Researcher: The target is a DUF1488 domain-containing protein from Herbaspirillum: MDIEVMGQYEIVLEAFSNLSNTGWMPFVTIYRGRSSSRRSICVVQRQRVETNLPAHSREQAIEAARAFAAQRIGNGRL

The starting binder is an antibody Fv: VH: EVQLVESGGGLVQPGGSLRLSCAASGFTFSKRFMNWVRQAPGKGLEWVSYILPSGRFTYYADSVKGRFTISRDNAKNSLYLQMNSLRAEDTAVYYCARDHGSVGSYDSPYYFDYWGQGTLVTVSS VL: DIVMTQSPLSLPVTPGEPASISCRSSQSDLAELLYLFLDWYLQKPGQSPQLLIYLASKRASGVPDRFSGSGSGTDFTLKISRVEAEDVGVYYCMQSLRGRTFGQGTRLEIK

A model of the two together, with the target as the first chain:
């Protein structure tokens, strides 16, 4: 798994091989901190990132999860 | 060899506070999710909390939220649990558990691959 | 909160005989993904818990092949094909899909 910081957010990017080993399933979890307090909240519980085509590699699945997280954070759709 | 050693358990009155420590060695501590798991005498396992590798973000079981604070010091390879407003039902052996979840690992399952020996906390008048 | 329910809670077994422990999740949405986050632990008397099975069906390092895990959706099973004296202890399932939740435990004892 990869963990990245995006502003006040920390994102966990995960990839699991499907049962047939024919592709990779991307997952994302998003946490938000508050700068004036040490409290953190899970604002996006672990979810599968839906894609039209299966990712052919772990790296491709991680990139899909990263793009999803960046879009959700950028659009405020948490 | 991976080692996790808990300390700081003891007898405390209801409403009191206690701070547990877990000393880690034999792995890159700063890359791992870390957990506290507890077991009341004669009872089953109950997950308490985890903390992300950075130490900035945490997650708690509902039973302890607002009273317990998990933290870590990556420079000292140490995990902590600050327990406030203790109740009789908090009496348990507290385990430090390493998560398999690691920054940069190829495989991502979240199971507890190493456990400490536990430290006993007794909340009693 | 996701509740994990184990059955039976007490399991007396004659050595050499099979044993089976079930674990059921209260989680119905995303149940098709739960197998990615379903683990089994054994706590032997006087010891800390140890991992047996991860990803519902994969044996941890050093775990004998008489242990097997299976299941899908909300229903999972741990099987021991031939129980040995060293298998005595309490078995727990755990989910890590959202938070972490242990089952109540199944105490395996020799008759």
């Amino acid at each position: 798994m990869d963990i990245e910081v995006m502003g006040q957010y920390e994102i966990v990017l995960e990839a699991f091989s499907n049962l047939s080993n024919t592709g990779w399933m991307p997952f994302v979890t998003i946490y938000r901190g508050r700068s004036s307090s040490r409290r953190s909240i899970c604002v996006v519980q672990r979810q599968r990132v839906e894609t039209n085509l299966p990712a052919h590699s772990r790296e491709q699945a991680i990139e899909a999860a990263r793009a999803f997280a960046a879009q959700r954070i950028g659009n405020g759709r948490l | 060899e991976v080692q996790l050693v808990e300390s700081g358990g003891g007898l405390v009155q209801p409403g009191g506070s206690l701070r547990l420590s877990c000393a880690a060695s034999g792995f890159t501590f700063s890359k791992r999710f870390m957990n506290w798991v507890r077991q009341a005498p004669g009872k089953g396992l109950e997950w308490v909390s985890y903390i992300l590798p950075s130490g900035r973000f945490t997650y708690y079981a509902d039973s302890v939220k607002g009273r317990f604070t998990i933290s870590r010091d990556n420079a000292k390879n140490s995990l902590y649990l600050q327990m406030n407003s203790l109740r009789a039902e908090d009496t348990a052996v507290y385990y430090c558990a390493r998560d398999h979840g690691s920054v940069g690992s190829y495989d991502s399952p979240y199971y507890f691959d190493y456990w400490g020996q536990g430290t006993l906390v007794t909340v009693s008048s | 909160d996701i509740v994990m329910t184990q059955s039976p809670l007490s399991l007396p077994v004659t050595p050499g005989e099979p044993a089976s422990i079930s674990c059921r999740s209260s989680q119905s949405d995303l149940a098709e993904l739960l197998y990615l986050f379903l683990d089994w632990y054994l706590q032997k008397p006087g010891q800390s818990p140890q991992l047996l099975i991860y990803l519902a069906s994969k044996r941890a390092s050093g775990v004998p092949d008489r242990f097997s895990g299976s299941g899908s959706g909300t229903d999972f099973t741990l099987k021991i094909s031939r129980v040995e004296a060293e298998d005595v202890g309490v078995y727990y399932c755990m989910q890590s899909l959202r938070g972490r939740t242990f089952g109540q435990g199944t105490r395996l004892e020799i008759k």

How does it sit on the target?

Modeller: Structures and binding outcomes here are all computed, not measured. H: and L: mark the binder's heavy and light chains, each numbered sequentially, and unprefixed residues belong to the target. CDR-H1 and CDR-H3 meet Met1 and Ile3, with CDR-H3 also reaching Glu14 and Arg58. CDR-H2 lies against Glu10 and Tyr31. CDR-L1 covers Phe16, Met25 and Phe27, while CDR-L3 hydrogen-bonds to Gln45 and Arg46.

Researcher: Does L:L33Y compromise recognition of the target?

Modeller: No, predicted recognition improves greatly, and this variant becomes the parent sequence. In CDR-L1, leucine rests against Phe27 and Arg48. Tyrosine keeps both, reaches Met25 and hydrogen-bonds to Arg48. Its polar tip probably helps, although some hydrogen bonds elsewhere disappear.

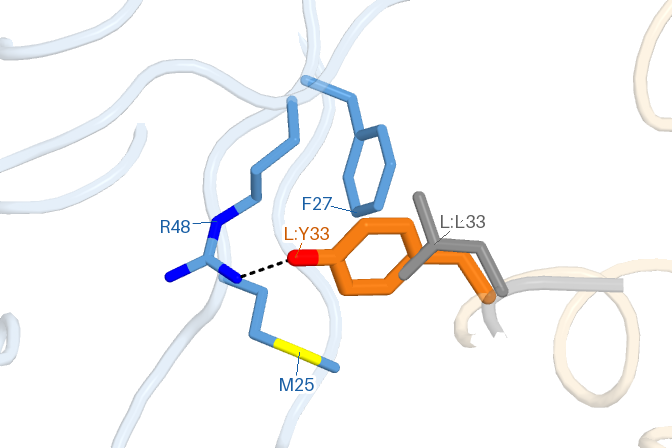
L:L33Y beside Met25, Phe27 and Arg48, with the old side chain gray, the new one orange and target residues blue. Only one of the repeated predictions is pictured each time, with dashes for its possible hydrogen bonds; the text goes by what most predictions agree on, which may be fewer bonds.

Researcher: I'm deciding whether to order H:Y106S with H:Y110N. Does it bind better or worse than the parent sequence?

Modeller: Better, as predicted, so both substitutions carry forward. In CDR-H3, H:Ser106 trades packing against Arg58 for a backbone hydrogen bond to it. H:Asn110 gives up Met1 and Glu14 and hydrogen-bonds to Arg46. H:Pro109 now meets Phe16, and H:Tyr59 meets Cys42. Smaller side chains may let the loop settle, but neither substitution can be credited alone.

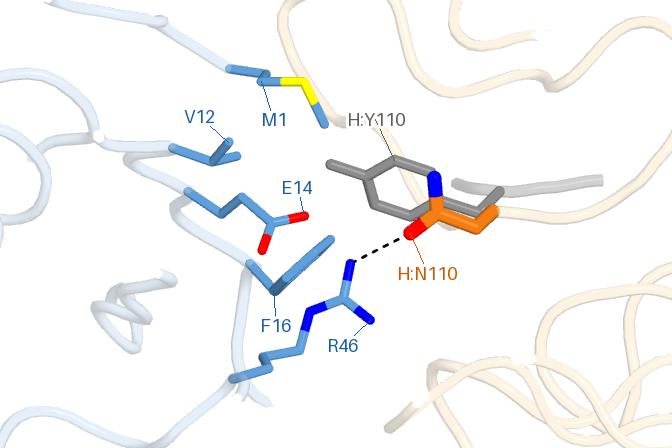
H:Y110N with Met1, Glu14, Phe16 and Arg46.

Researcher: Would you expect L:Y33D to destabilise the complex?

Modeller: No, predicted stability stays about the same, and tyrosine remains. Aspartate loses Met25 but keeps Phe27 and forms a salt bridge with Arg48, as does neighbouring L:Glu32. Charge pairing seems to compensate for the missing ring.

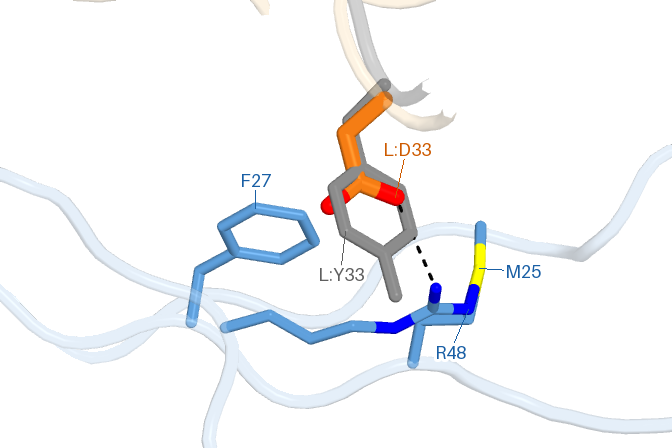
L:Y33D with Met25, Phe27 and Arg48.

Researcher: Does H:S102A tend to improve or spoil binding?

Modeller: Neither, in the prediction, so serine stays. Both side chains only graze Met1 from CDR-H3, leaving little to gain or lose.

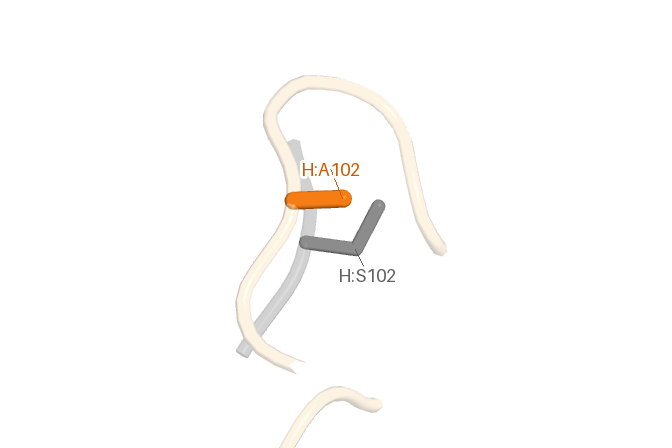
H:S102A, with no target residue near enough to draw.

Researcher: Is recognition compromised by H:L52T?

Modeller: Yes, predicted recognition suffers, and leucine is kept. In CDR-H2 it lies against Glu10 and Tyr31, whereas threonine reaches only Tyr31. H:Tyr59 also loses Cys42. The shorter side chain probably underfills the space.

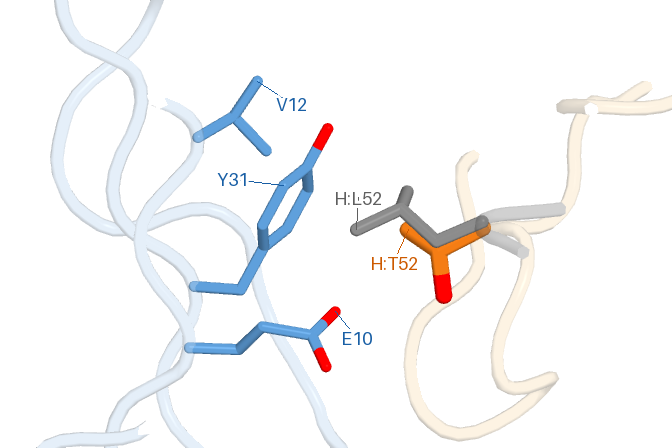
H:L52T with Glu10, Val12 and Tyr31.

Researcher: If I order H:S54T, should I expect better or worse binding?

Modeller: About the same is predicted, so the parent sequence stands. Threonine preserves this CDR-H2 serine's hydrogen bond to Glu10, and its extra methyl brings no evident benefit.

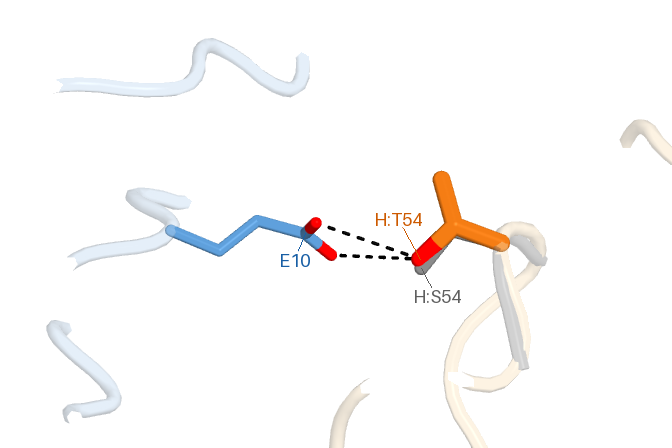
H:S54T beside Glu10.

Researcher: Would H:V103E destabilise the complex?

Modeller: No, modelled stability is essentially unchanged, and valine stays. Glutamate still touches Ile3 from CDR-H3, perhaps through its nonpolar stem, although H:Phe33 loses its own contact with Ile3.

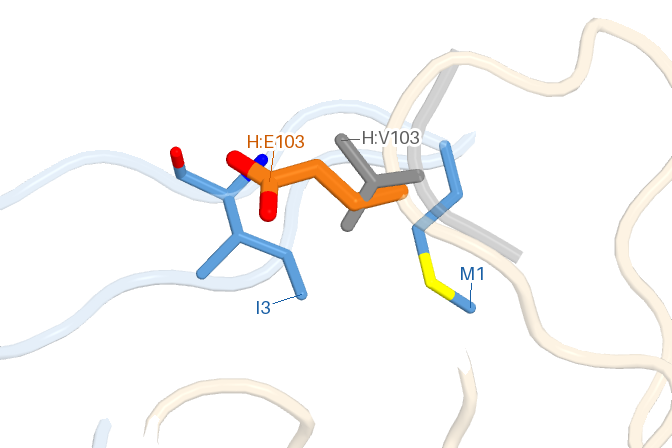
H:V103E with Met1 and Ile3.

Researcher: Does L:R98Y help or spoil binding?

Modeller: It is predicted to do neither and is not adopted. Like arginine, tyrosine in this CDR-L3 position leans on Gln45 and hydrogen-bonds to the Arg46 backbone, and it adds packing against Arg46. The positive charge appears dispensable.

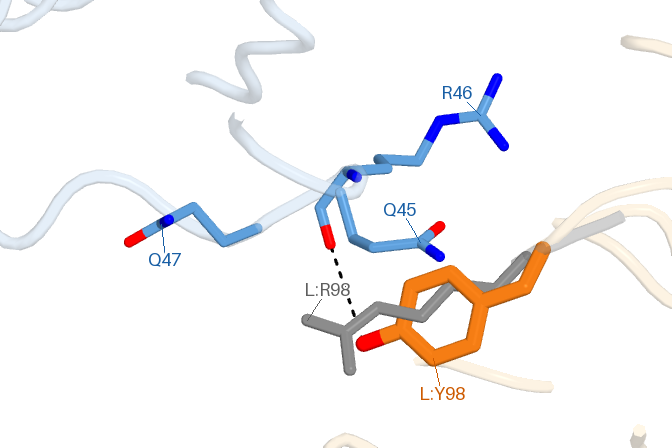
L:R98Y with Gln45, Arg46 and Gln47.

Researcher: Does H:F57S compromise recognition?

Modeller: No, predicted recognition improves, and serine joins the parent sequence. The CDR-H2 phenylalanine spreads across Glu10, Tyr31, Arg32, Gly33 and Ser40. Serine retains Tyr31 and hydrogen-bonds to Glu10. A hydrogen-bond donor probably suits that carboxylate better than a hydrophobic ring, even with less surface covered.

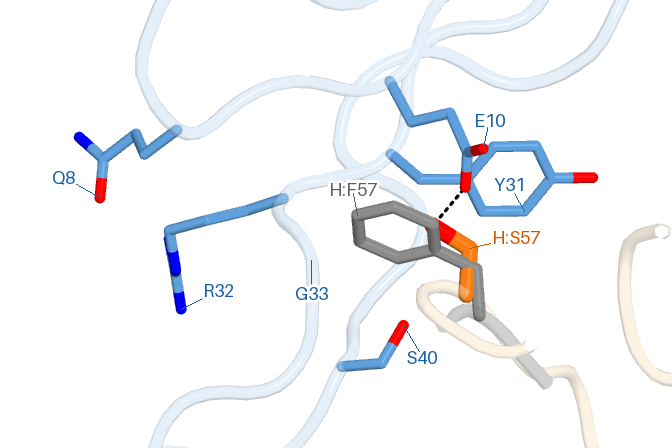
H:F57S with Glu10, Tyr31, Arg32, Gly33 and Ser40.

Researcher: I'm considering H:S102L together with L:F37Q. Better or worse binding?

Modeller: Neither; predicted binding is similar, and the pair is set aside. H:Leu102 still only brushes Met1. In CDR-L1, L:Gln37 keeps the phenylalanine's contact with Arg46 but loses Phe16, while L:Arg98 gains packing against Arg46.

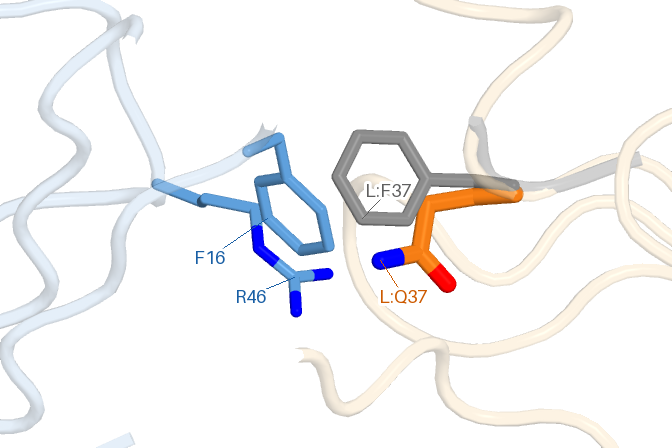
L:F37Q with Phe16 and Arg46.

Researcher: Would you expect L:F37Q alone to destabilise the complex?

Modeller: No, computed stability holds about level, and phenylalanine remains. Again Arg46 is kept and Phe16 lost. That aromatic contact seems expendable, perhaps because L:Leu36 and H:Pro109 also cover Phe16.

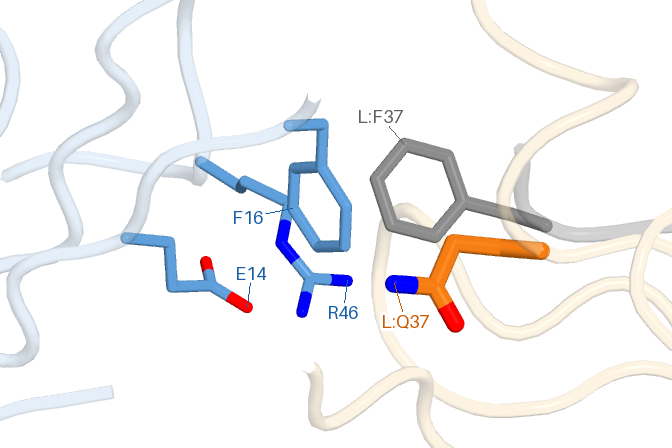
L:F37Q with Glu14, Phe16 and Arg46.

Researcher: Does H:S54M tend to improve or spoil binding?

Modeller: It seems to do neither in the model, so serine stays. Methionine replaces the hydrogen bond to Glu10 with packing against it. That bond looks replaceable, possibly because H:Ser57 also supplies one.

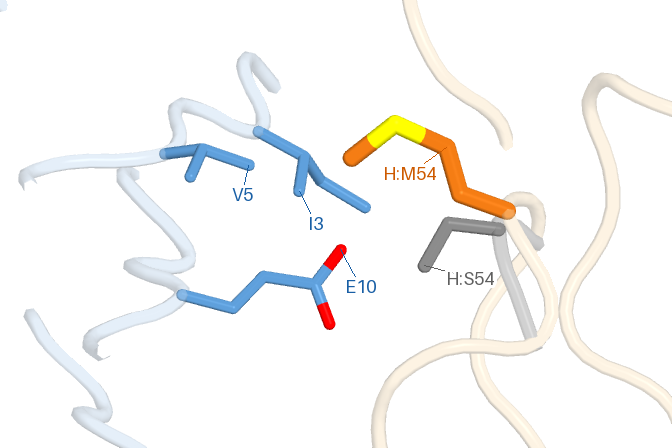
H:S54M with Ile3, Val5 and Glu10.

Researcher: Do H:S57N and L:R98Y together compromise recognition?

Modeller: No, predicted recognition is unaffected, and neither carries forward. H:Asn57 keeps Tyr31 and the Glu10 hydrogen bond, and adds a bond to Ser40. L:Tyr98 lies against Gln45 and Arg46 but here lacks the bond to the Arg46 backbone. Small opposing effects could be cancelling.

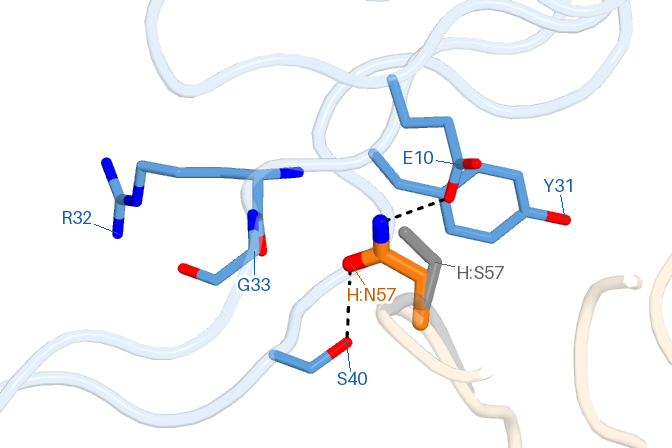
H:S57N with Glu10, Tyr31 and Ser40.

Researcher: Suppose I order L:Y33D now that H:Ser57 is in place. Does it bind better or worse?

Modeller: About the same again, by prediction, so tyrosine stays. Aspartate touches Phe27 and forms the Arg48 salt bridge, while L:Leu36 picks up the vacated Met25 and L:Phe37 reaches Phe27. Both tyrosine and aspartate offer Arg48 a polar partner, which leucine cannot.

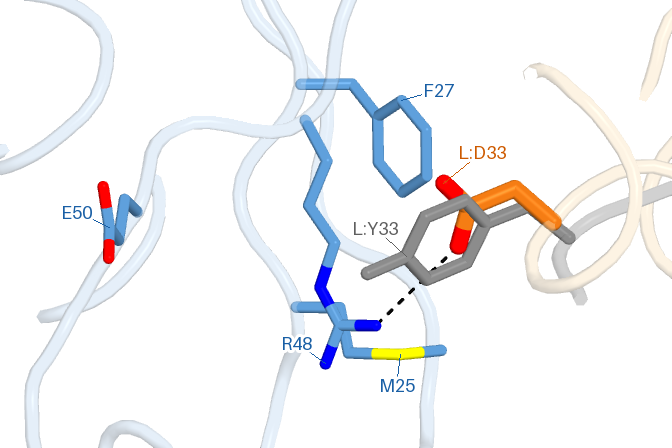
L:Y33D with Met25, Phe27, Arg48 and Glu50.

Researcher: Is H:L52Y likely to destabilise the complex?

Modeller: Yes, the predicted destabilisation is large, and leucine is retained. Tyrosine keeps Glu10 and Tyr31 and even adds Val12, so the contacts alone don't explain the drop. The ring may be too bulky here. With threonine also worse, a close size requirement seems plausible.

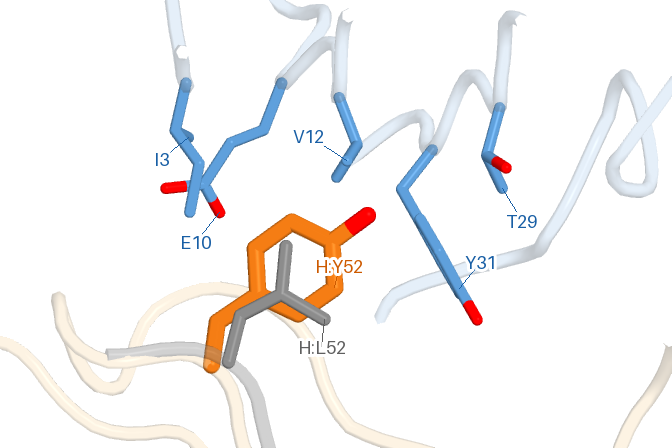
H:L52Y with Glu10, Val12, Thr29 and Tyr31.

Researcher: Does H:Y50M improve binding or spoil it?

Modeller: Predicted binding hardly moves, and the parent sequence is unchanged. This CDR-H2 tyrosine both touches and hydrogen-bonds to Tyr31. Methionine keeps only the packing, which apparently suffices.

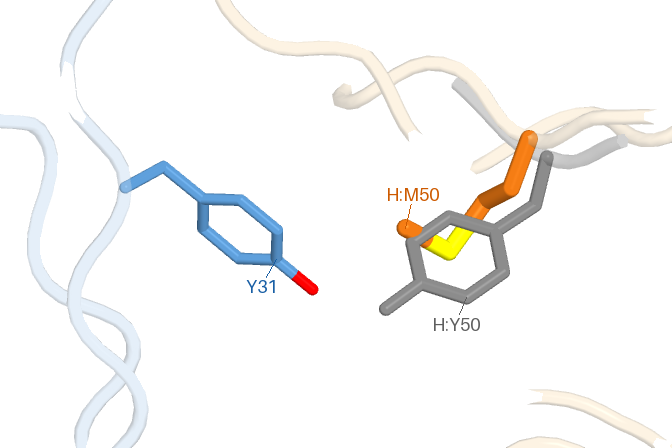
H:Y50M beside Tyr31.

Researcher: Does H:F33D compromise recognition?

Modeller: Yes, severely in the prediction, so phenylalanine stays. Its ring in CDR-H1 rests on Met1 and Ile3, while aspartate scarcely reaches Met1. The binder shifts, H:Ser108 loses Met1 and H:Pro109 loses Phe16. A short, charged side chain probably cannot anchor this hydrophobic patch.

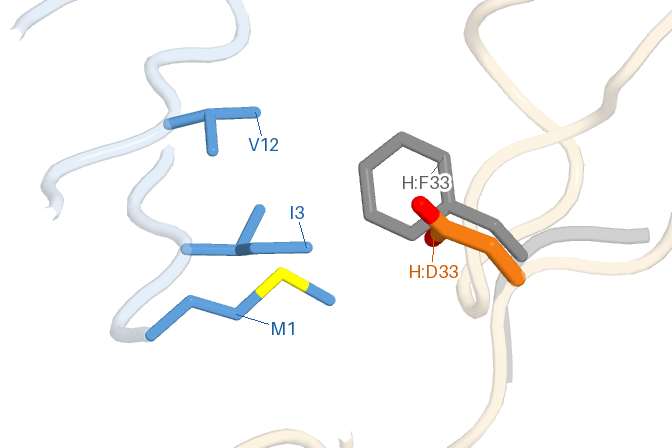
H:F33D with Met1, Ile3 and Val12.

Researcher: I'm weighing H:S105L with L:L36I. Better or worse than the parent sequence?

Modeller: Neither; the prediction is about level, and the pair is not kept. H:Leu105 in CDR-H3 retains the hydrogen bond to Met1, which joins the backbones and needs no particular side chain. L:Ile36 in CDR-L1 keeps Phe16 but loses Phe27.

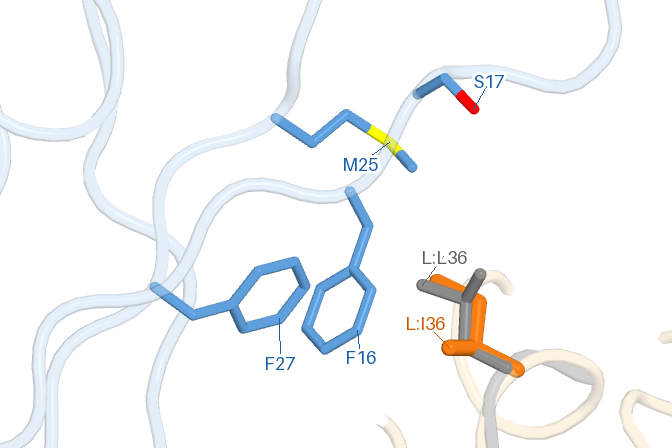
L:L36I with Phe16, Ser17, Met25 and Phe27.

Researcher: Which design comes out best overall?

Modeller: The one carrying L:L33Y, H:Y106S, H:Y110N and H:F57S. It is predicted to bind far better than the start, with a confidently modelled interface.

Its sequence is: VH: EVQLVESGGGLVQPGGSLRLSCAASGFTFSKRFMNWVRQAPGKGLEWVSYILPSGRSTYYADSVKGRFTISRDNAKNSLYLQMNSLRAEDTAVYYCARDHGSVGSSDSPNYFDYWGQGTLVTVSS VL: DIVMTQSPLSLPVTPGEPASISCRSSQSDLAEYLYLFLDWYLQKPGQSPQLLIYLASKRASGVPDRFSGSGSGTDFTLKISRVEAEDVGVYYCMQSLRGRTFGQGTRLEIK

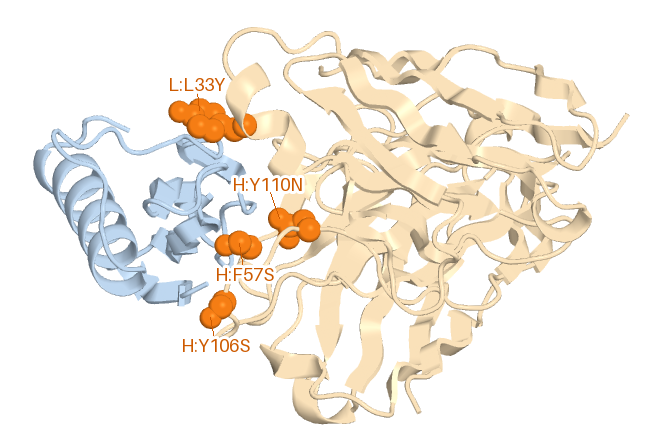
The whole final complex, with the target pale blue, the binder pale orange and side chains that differ from the start as orange spheres.

Researcher: What does this target want from a binder?

Modeller: The predictions favor a hydrophobic anchor like H:Phe33 against Met1 and Ile3, and a medium-sized aliphatic residue, H:Leu52, against Glu10 and Tyr31. Beside these they favor a small polar donor to Glu10 at H:57, and a polar partner for Arg48 at L:33, either tyrosine or aspartate. In CDR-H3, serine at H:106 and asparagine at H:110 are favored as a pair over the tyrosines. Backbone hydrogen bonds to Met1, Ser40 and Arg46 complete the interface.

H:50, H:54, H:102, H:103, L:37 and L:98 tolerate the replacements tried, without predicted gain. The predictions argue against aspartate at H:33, shrinking or enlarging H:52, and a large hydrophobic ring at H:57. They also warn against assuming that touching more of the target means tighter binding.